Target, 4a-hydroxytetrahydrobiopterin dehydratase from Paracoccus: MNRLTAQKASAGVAQLDGWKVKDDTIMRRIKTRDFAEALRIANLAGEVAEQRNHHPEIRLGWGFCRITFTTHDAGGLTQADLDAAAALDAALAGG

Starting binder, a nanobody numbered sequentially along its chain: QVQLVETGGGLVQAGGSLRLSCAASGNTFLINRMGWYRQAPGKQRELVAAITFLDKTKYADSVQGRFTISRDNAKNAVYLQMNSLTPEDTAVYFCNARRGILINSPGAQTYWGQGTQVTVSS

The site lay mostly on helices, along target residues A36 to Q51 and A91 to A93. Strand residues R28 and I30 and loop residues R33, G94 and G95 completed it. All structures and effects on binding described here were computed, not measured in a laboratory. Each design was built on and compared with the best so far, called the working design.

Our calculations indicated that F29T+G100T+L102A+I103T disfavored complex formation relative to the starting binder. In CDR1, F29 had rested on target L39 and R40, while in CDR3, G100 had grazed target E47, and L102 and I103 had grazed target Q51. The variant had no reliable pose. Three large hydrophobic side chains shrank at once, which may have cost buried surface, but no single substitution could be blamed.

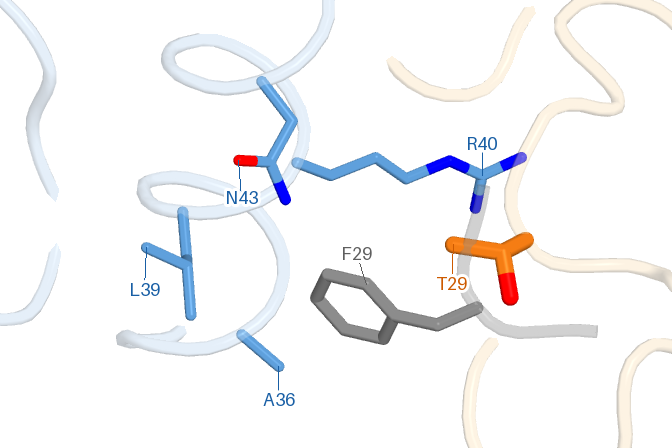
F29T beside target A36, L39, R40 and N43, with the old side chain gray, the new one orange and target residues blue. Here and below, any dashes link polar atoms that lie close in one sampled model; the text counts only contacts that most of the models share.

F53H in the binder was likely a far poorer option than the working design. F53, in CDR2, had packed against target E37, R40, I41 and L44, and its backbone had hydrogen-bonded to target R33. With histidine, the binder could not be placed with confidence. A more polar ring probably suited the hydrophobic I41 and L44 poorly.

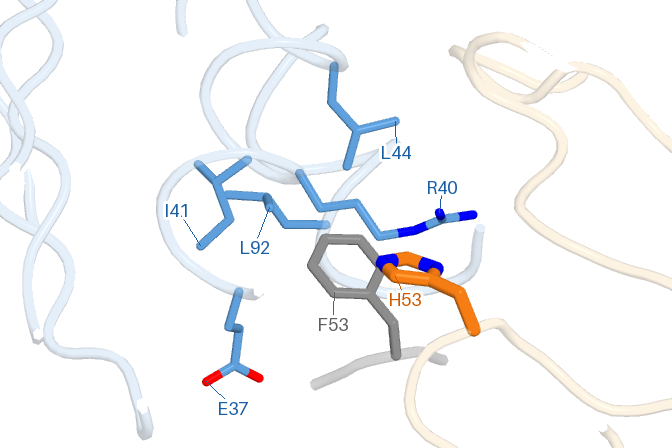
F53H with target E37, R40, I41, L44 and L92.

The F29L+N32I+G100F+I101V variant was predicted to outperform the working design in binding. In CDR1, N32 had only brushed target L44, A91 and G94, whereas I32 packed on all three. F100 covered target L44, E47, V48, Q51 and A91, largely taking over the patch held by I101, and V101 was left grazing Q51. L29 traded the packing of F29 for contact with target N43 and a backbone hydrogen bond to R40.

Nearby, binder L30 gained target L44 and E47, and F53 gained L92 while losing E37 and its bond to R33. Fuller hydrophobic coverage around L44 plausibly explained the gain, though the substitutions were not tested separately. All four were carried forward.

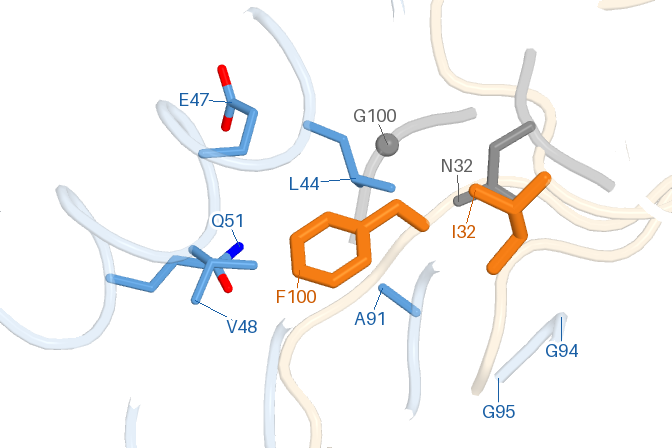
G100F and N32I with target L44, E47, V48, Q51, A91, G94 and G95.

L54E was introduced next, and the modelled outcome for binding was a steep decline. L54, in CDR2, had sat against target I30, I41 and L92, and the glutamate variant yielded no dependable complex. Burying a charge among those nonpolar side chains was probably costly.

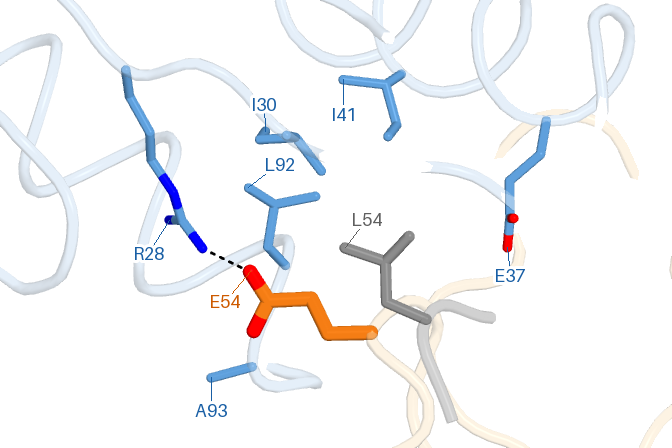
L54E with target R28, I30, E37, I41, L92 and A93.

Introduced into the working design, I31V+T52S+K56E+R98I produced a large predicted loss in binding. The backbone of I31 had hydrogen-bonded to target R40, and T52 had packed on A93. K56 had formed a salt bridge with target D17, and R98 had hydrogen-bonded to the backbone of G94 and G95. No trustworthy pose emerged. Reversing the charge opposite D17 and removing the arginine's hydrogen-bond donors were both plausible causes.

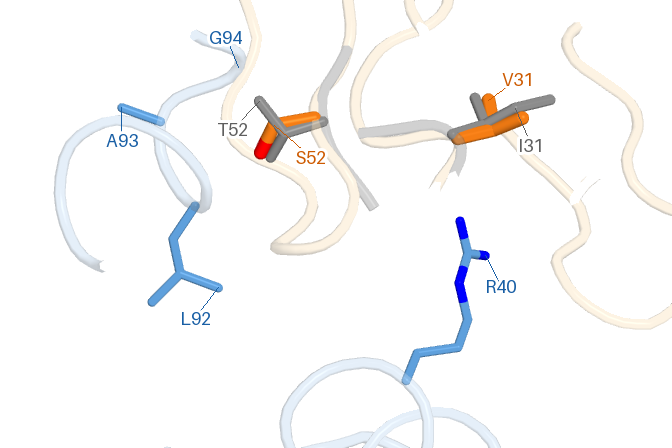
T52S and I31V, laid onto the earlier design's pose, with target R40, L92, A93 and G94.

Our calculations indicated that T52D strongly disfavored complex formation. Threonine at this CDR2 position had leaned on target A93, and with aspartate the binding mode was left unresolved. The target's methyl group and nearby backbone carbonyls presumably offered a carboxylate little in exchange for shedding water.

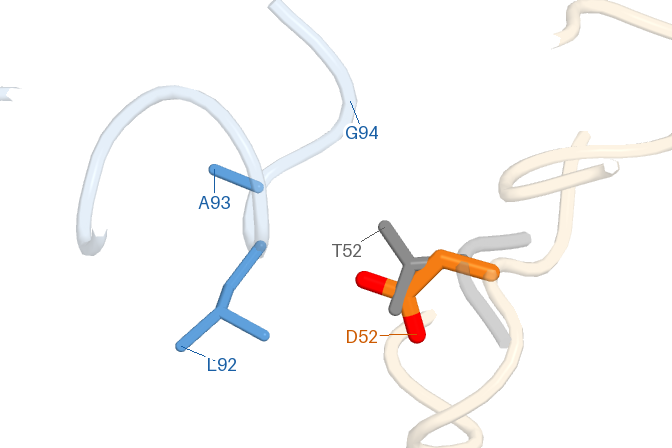
T52D with target L92, A93 and G94.

L54F likely made a much poorer binder than the working design. The leucine's contacts with target I30, I41 and L92 gave way to an uncertain pose. Since phenylalanine is also hydrophobic, this result and L54E together suggested that the position needed the right shape as well as nonpolar character.

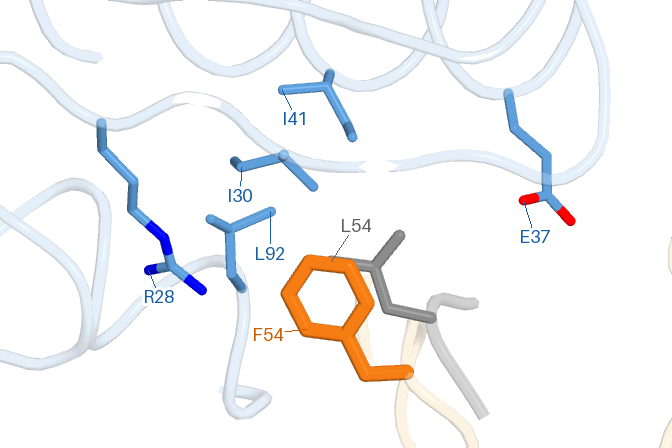
L54F with target R28, I30, E37, I41 and L92.

In the predictions, the D55Q variant's binding fell far short of the working design's. D55, in CDR2, had formed a salt bridge with target R33, and the variant settled into no convincing arrangement. Glutamine removed the charge and lengthened the side chain, either of which could have upset that pairing.

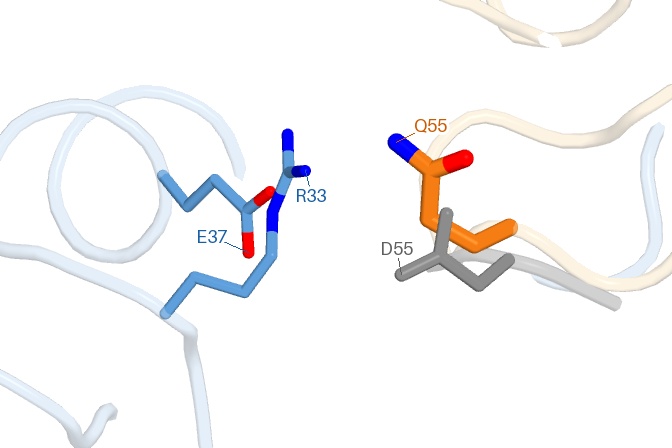
D55Q with target R33 and E37.

T110D was then made in CDR3, and the computed outcome for binding was an improvement. Neither threonine nor aspartate made steady contact with the target, and the only change noted elsewhere was that binder R98 lost its hydrogen bond to target G95. The contacts did not explain the gain. T110D joined the working design.

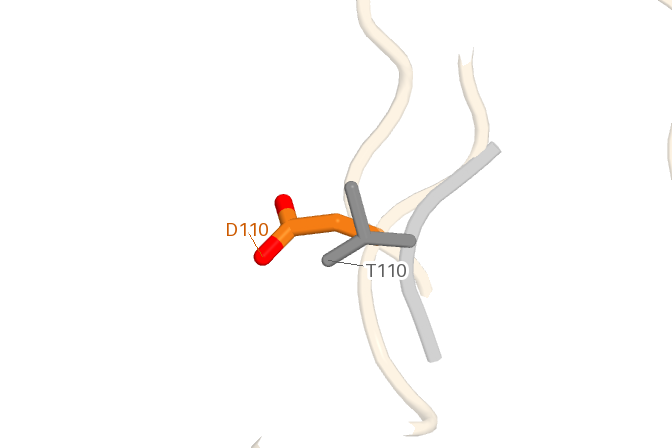
T110D, with no target residue close enough to be drawn.

Placed in the working design, L29Y+I32L+F53I+L54K caused a large drop in predicted binding. L29 had packed on target N43; I32 on L44, A91 and G94; F53 on R40, I41, L44 and L92; and L54 on I30 and L92. The variant's placement was unreliable. A charge at 54 echoed L54E, but the three other changes in shape could also have contributed.

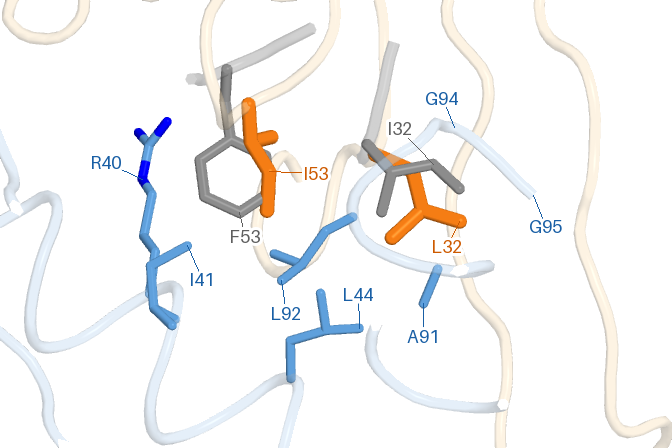
F53I and I32L with target R40, I41, L44, A91, L92, G94 and G95.

Our calculations indicated that I32T disfavored complex formation. Threonine kept the contact with target L44 but lost A91 and G94. Binder L30 picked up target N43, and I103 replaced L102 against Q51. Like the original asparagine, this small polar residue seemed to fill the space less well, supporting a role for I32 in the earlier gain.

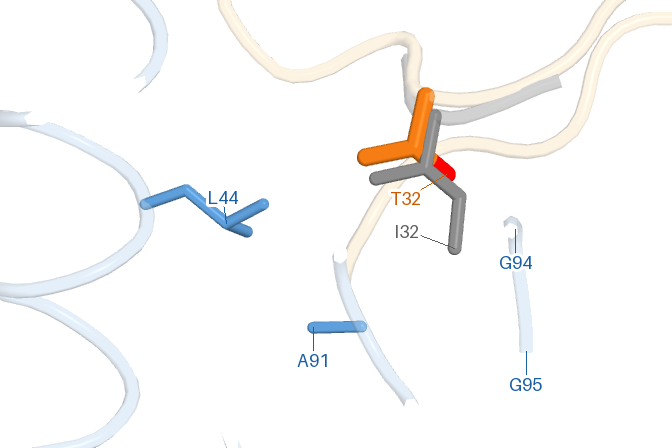
I32T with target L44, A91, G94 and G95.

F53M in the binder was likely far better than the working design. Methionine kept the packing on target R40, I41 and L44 and gave up L92. Binder R98 regained its bond to target G95, while L54 lost target I30. The contacts alone did not account for so large a gain. One possibility was that a flexible, unbranched, nonpolar chain fitted here better than a ring or the branched isoleucine. M53 was retained.

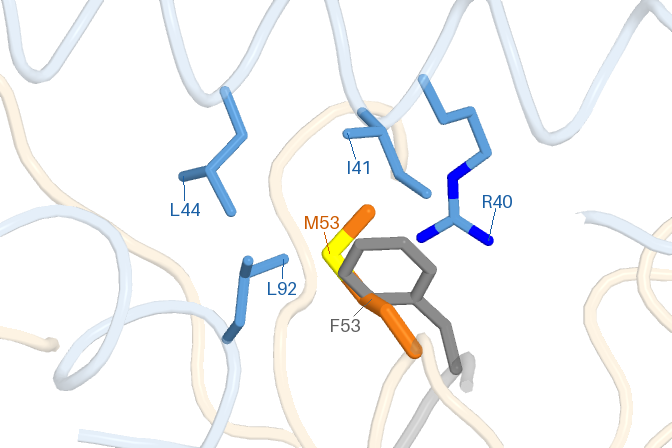
F53M with target R40, I41, L44 and L92.

The D55N variant was expected to bind less well than the working design. D55 had paired with target R33 despite lying near the like charge of E37, whereas N55 hydrogen-bonded to both. Framework residue N73 moved its hydrogen bond from target R40 to R33, binder R71 stopped packing on R33, and L54 gained target I41. Both amides tried at 55 fared worse than aspartate, suggesting that the salt bridge was worth more than relief from repulsion.

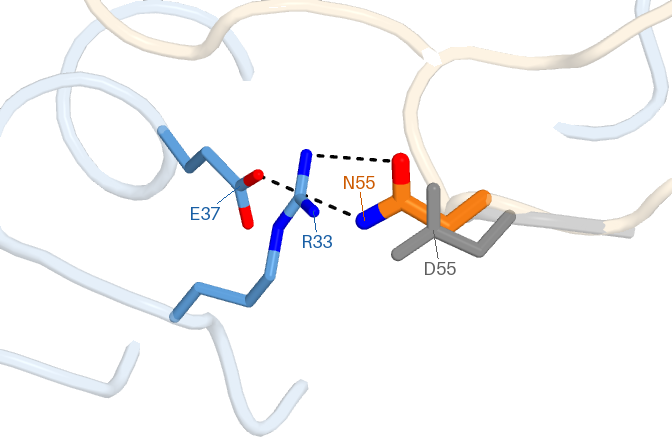
D55N with target R33 and E37.

L30N+M53F+R98Y+F100G came next, and the modelled outcome for binding was a sharp decline. The set removed the leucine on target E47, the methionine on R40, I41 and L44, the arginine bonded to G94 and G95, and the ring over L44, E47, V48 and A91. No credible pose remained. Undoing F53M probably hurt, but its share could not be separated from the other losses.

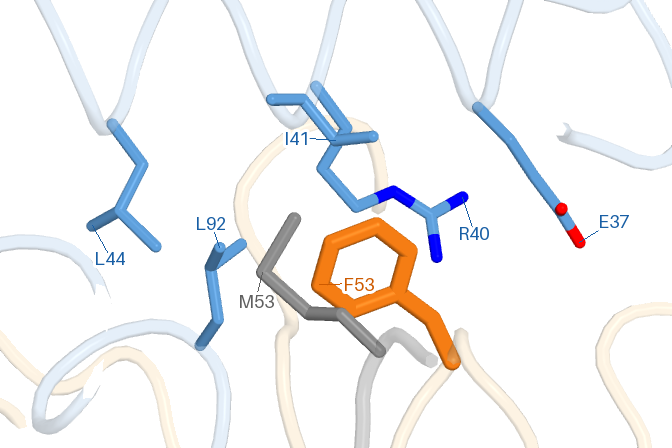
M53F with target E37, R40, I41, L44 and L92.

Introduced into the working design, L30I produced a predicted loss in binding. Leucine at this CDR1 position had packed on target E47, and isoleucine reached N43 and L44 as well. However, two backbone hydrogen bonds disappeared, from binder I31 to target R40 and from V101 to Q51. Branching close to the backbone may have shifted the loops at a cost greater than the added packing repaid.

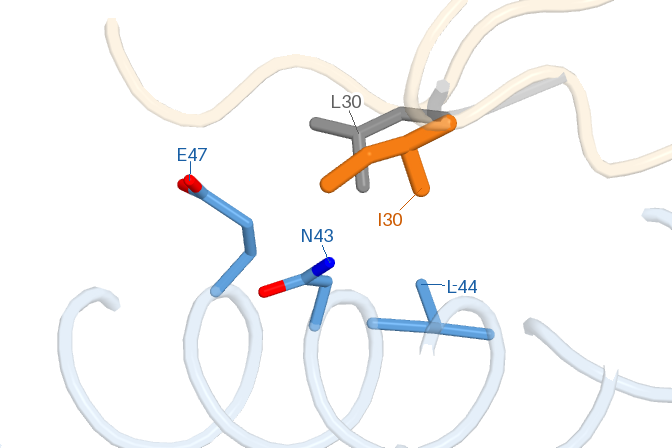
L30I with target N43, L44 and E47.

Our calculations indicated that V101M was roughly neutral toward complex formation. V101 had hydrogen-bonded to target Q51 through its backbone, while M101 only skimmed that residue. With F100 covering the hydrophobic patch, this side chain appeared to matter little. Valine was kept.

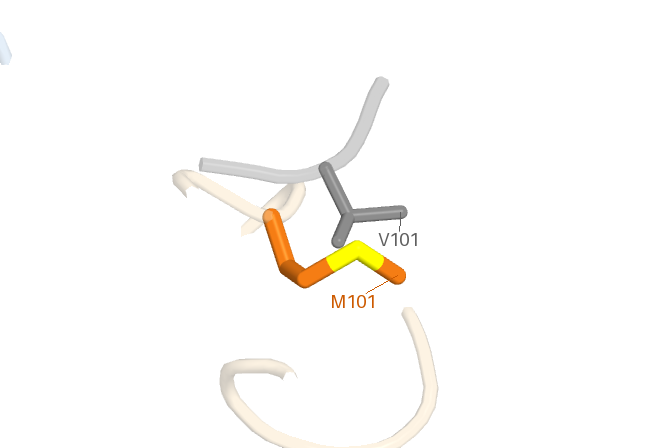
V101M, with no target residue near enough to be drawn.

The best design overall carried F29L+N32I+F53M+G100F+I101V+T110D. It had a confidently modelled interface and was predicted to bind far better than the starting nanobody.

Its sequence: QVQLVETGGGLVQAGGSLRLSCAASGNTLLIIRMGWYRQAPGKQRELVAAITMLDKTKYADSVQGRFTISRDNAKNAVYLQMNSLTPEDTAVYFCNARRFVLINSPGAQDYWGQGTQVTVSS

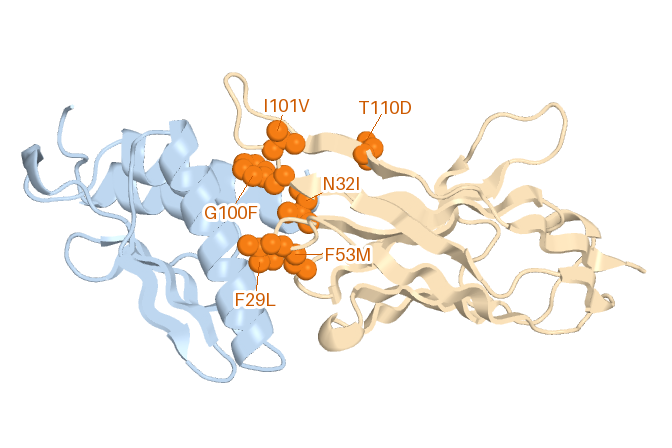
The whole final complex, with the target pale blue, the binder pale orange and side chains that differ from the start as orange spheres.

For this target, the predictions favored well-fitted hydrophobic side chains around I41, L44, V48, A91 and L92. On the binder, that meant flexible methionine at 53, isoleucine at 32 and leucine at 54. Phenylalanine at 100 covered much of the patch, although it was never tested alone. Leucine at 30 and threonine at 52 held the edges, against target E47 and A93.

Around this core, the favored design paired an aspartate at 55 with target R33 and used an arginine at 98 to bond to the backbone of G94 and G95. Binder framework residues R71 and N73 engaged target E37 and R40. Position 101 tolerated valine or methionine, and aspartate at 110 helped for reasons the contacts did not reveal.

The predictions argued against acidic residues at 52 or 54, polar residues at 32 or 53, an aromatic ring at 54, isoleucine at 30 and neutral amides at 55. Extra contacts alone did not make a design better, as fit and charge pairing appeared to count for more.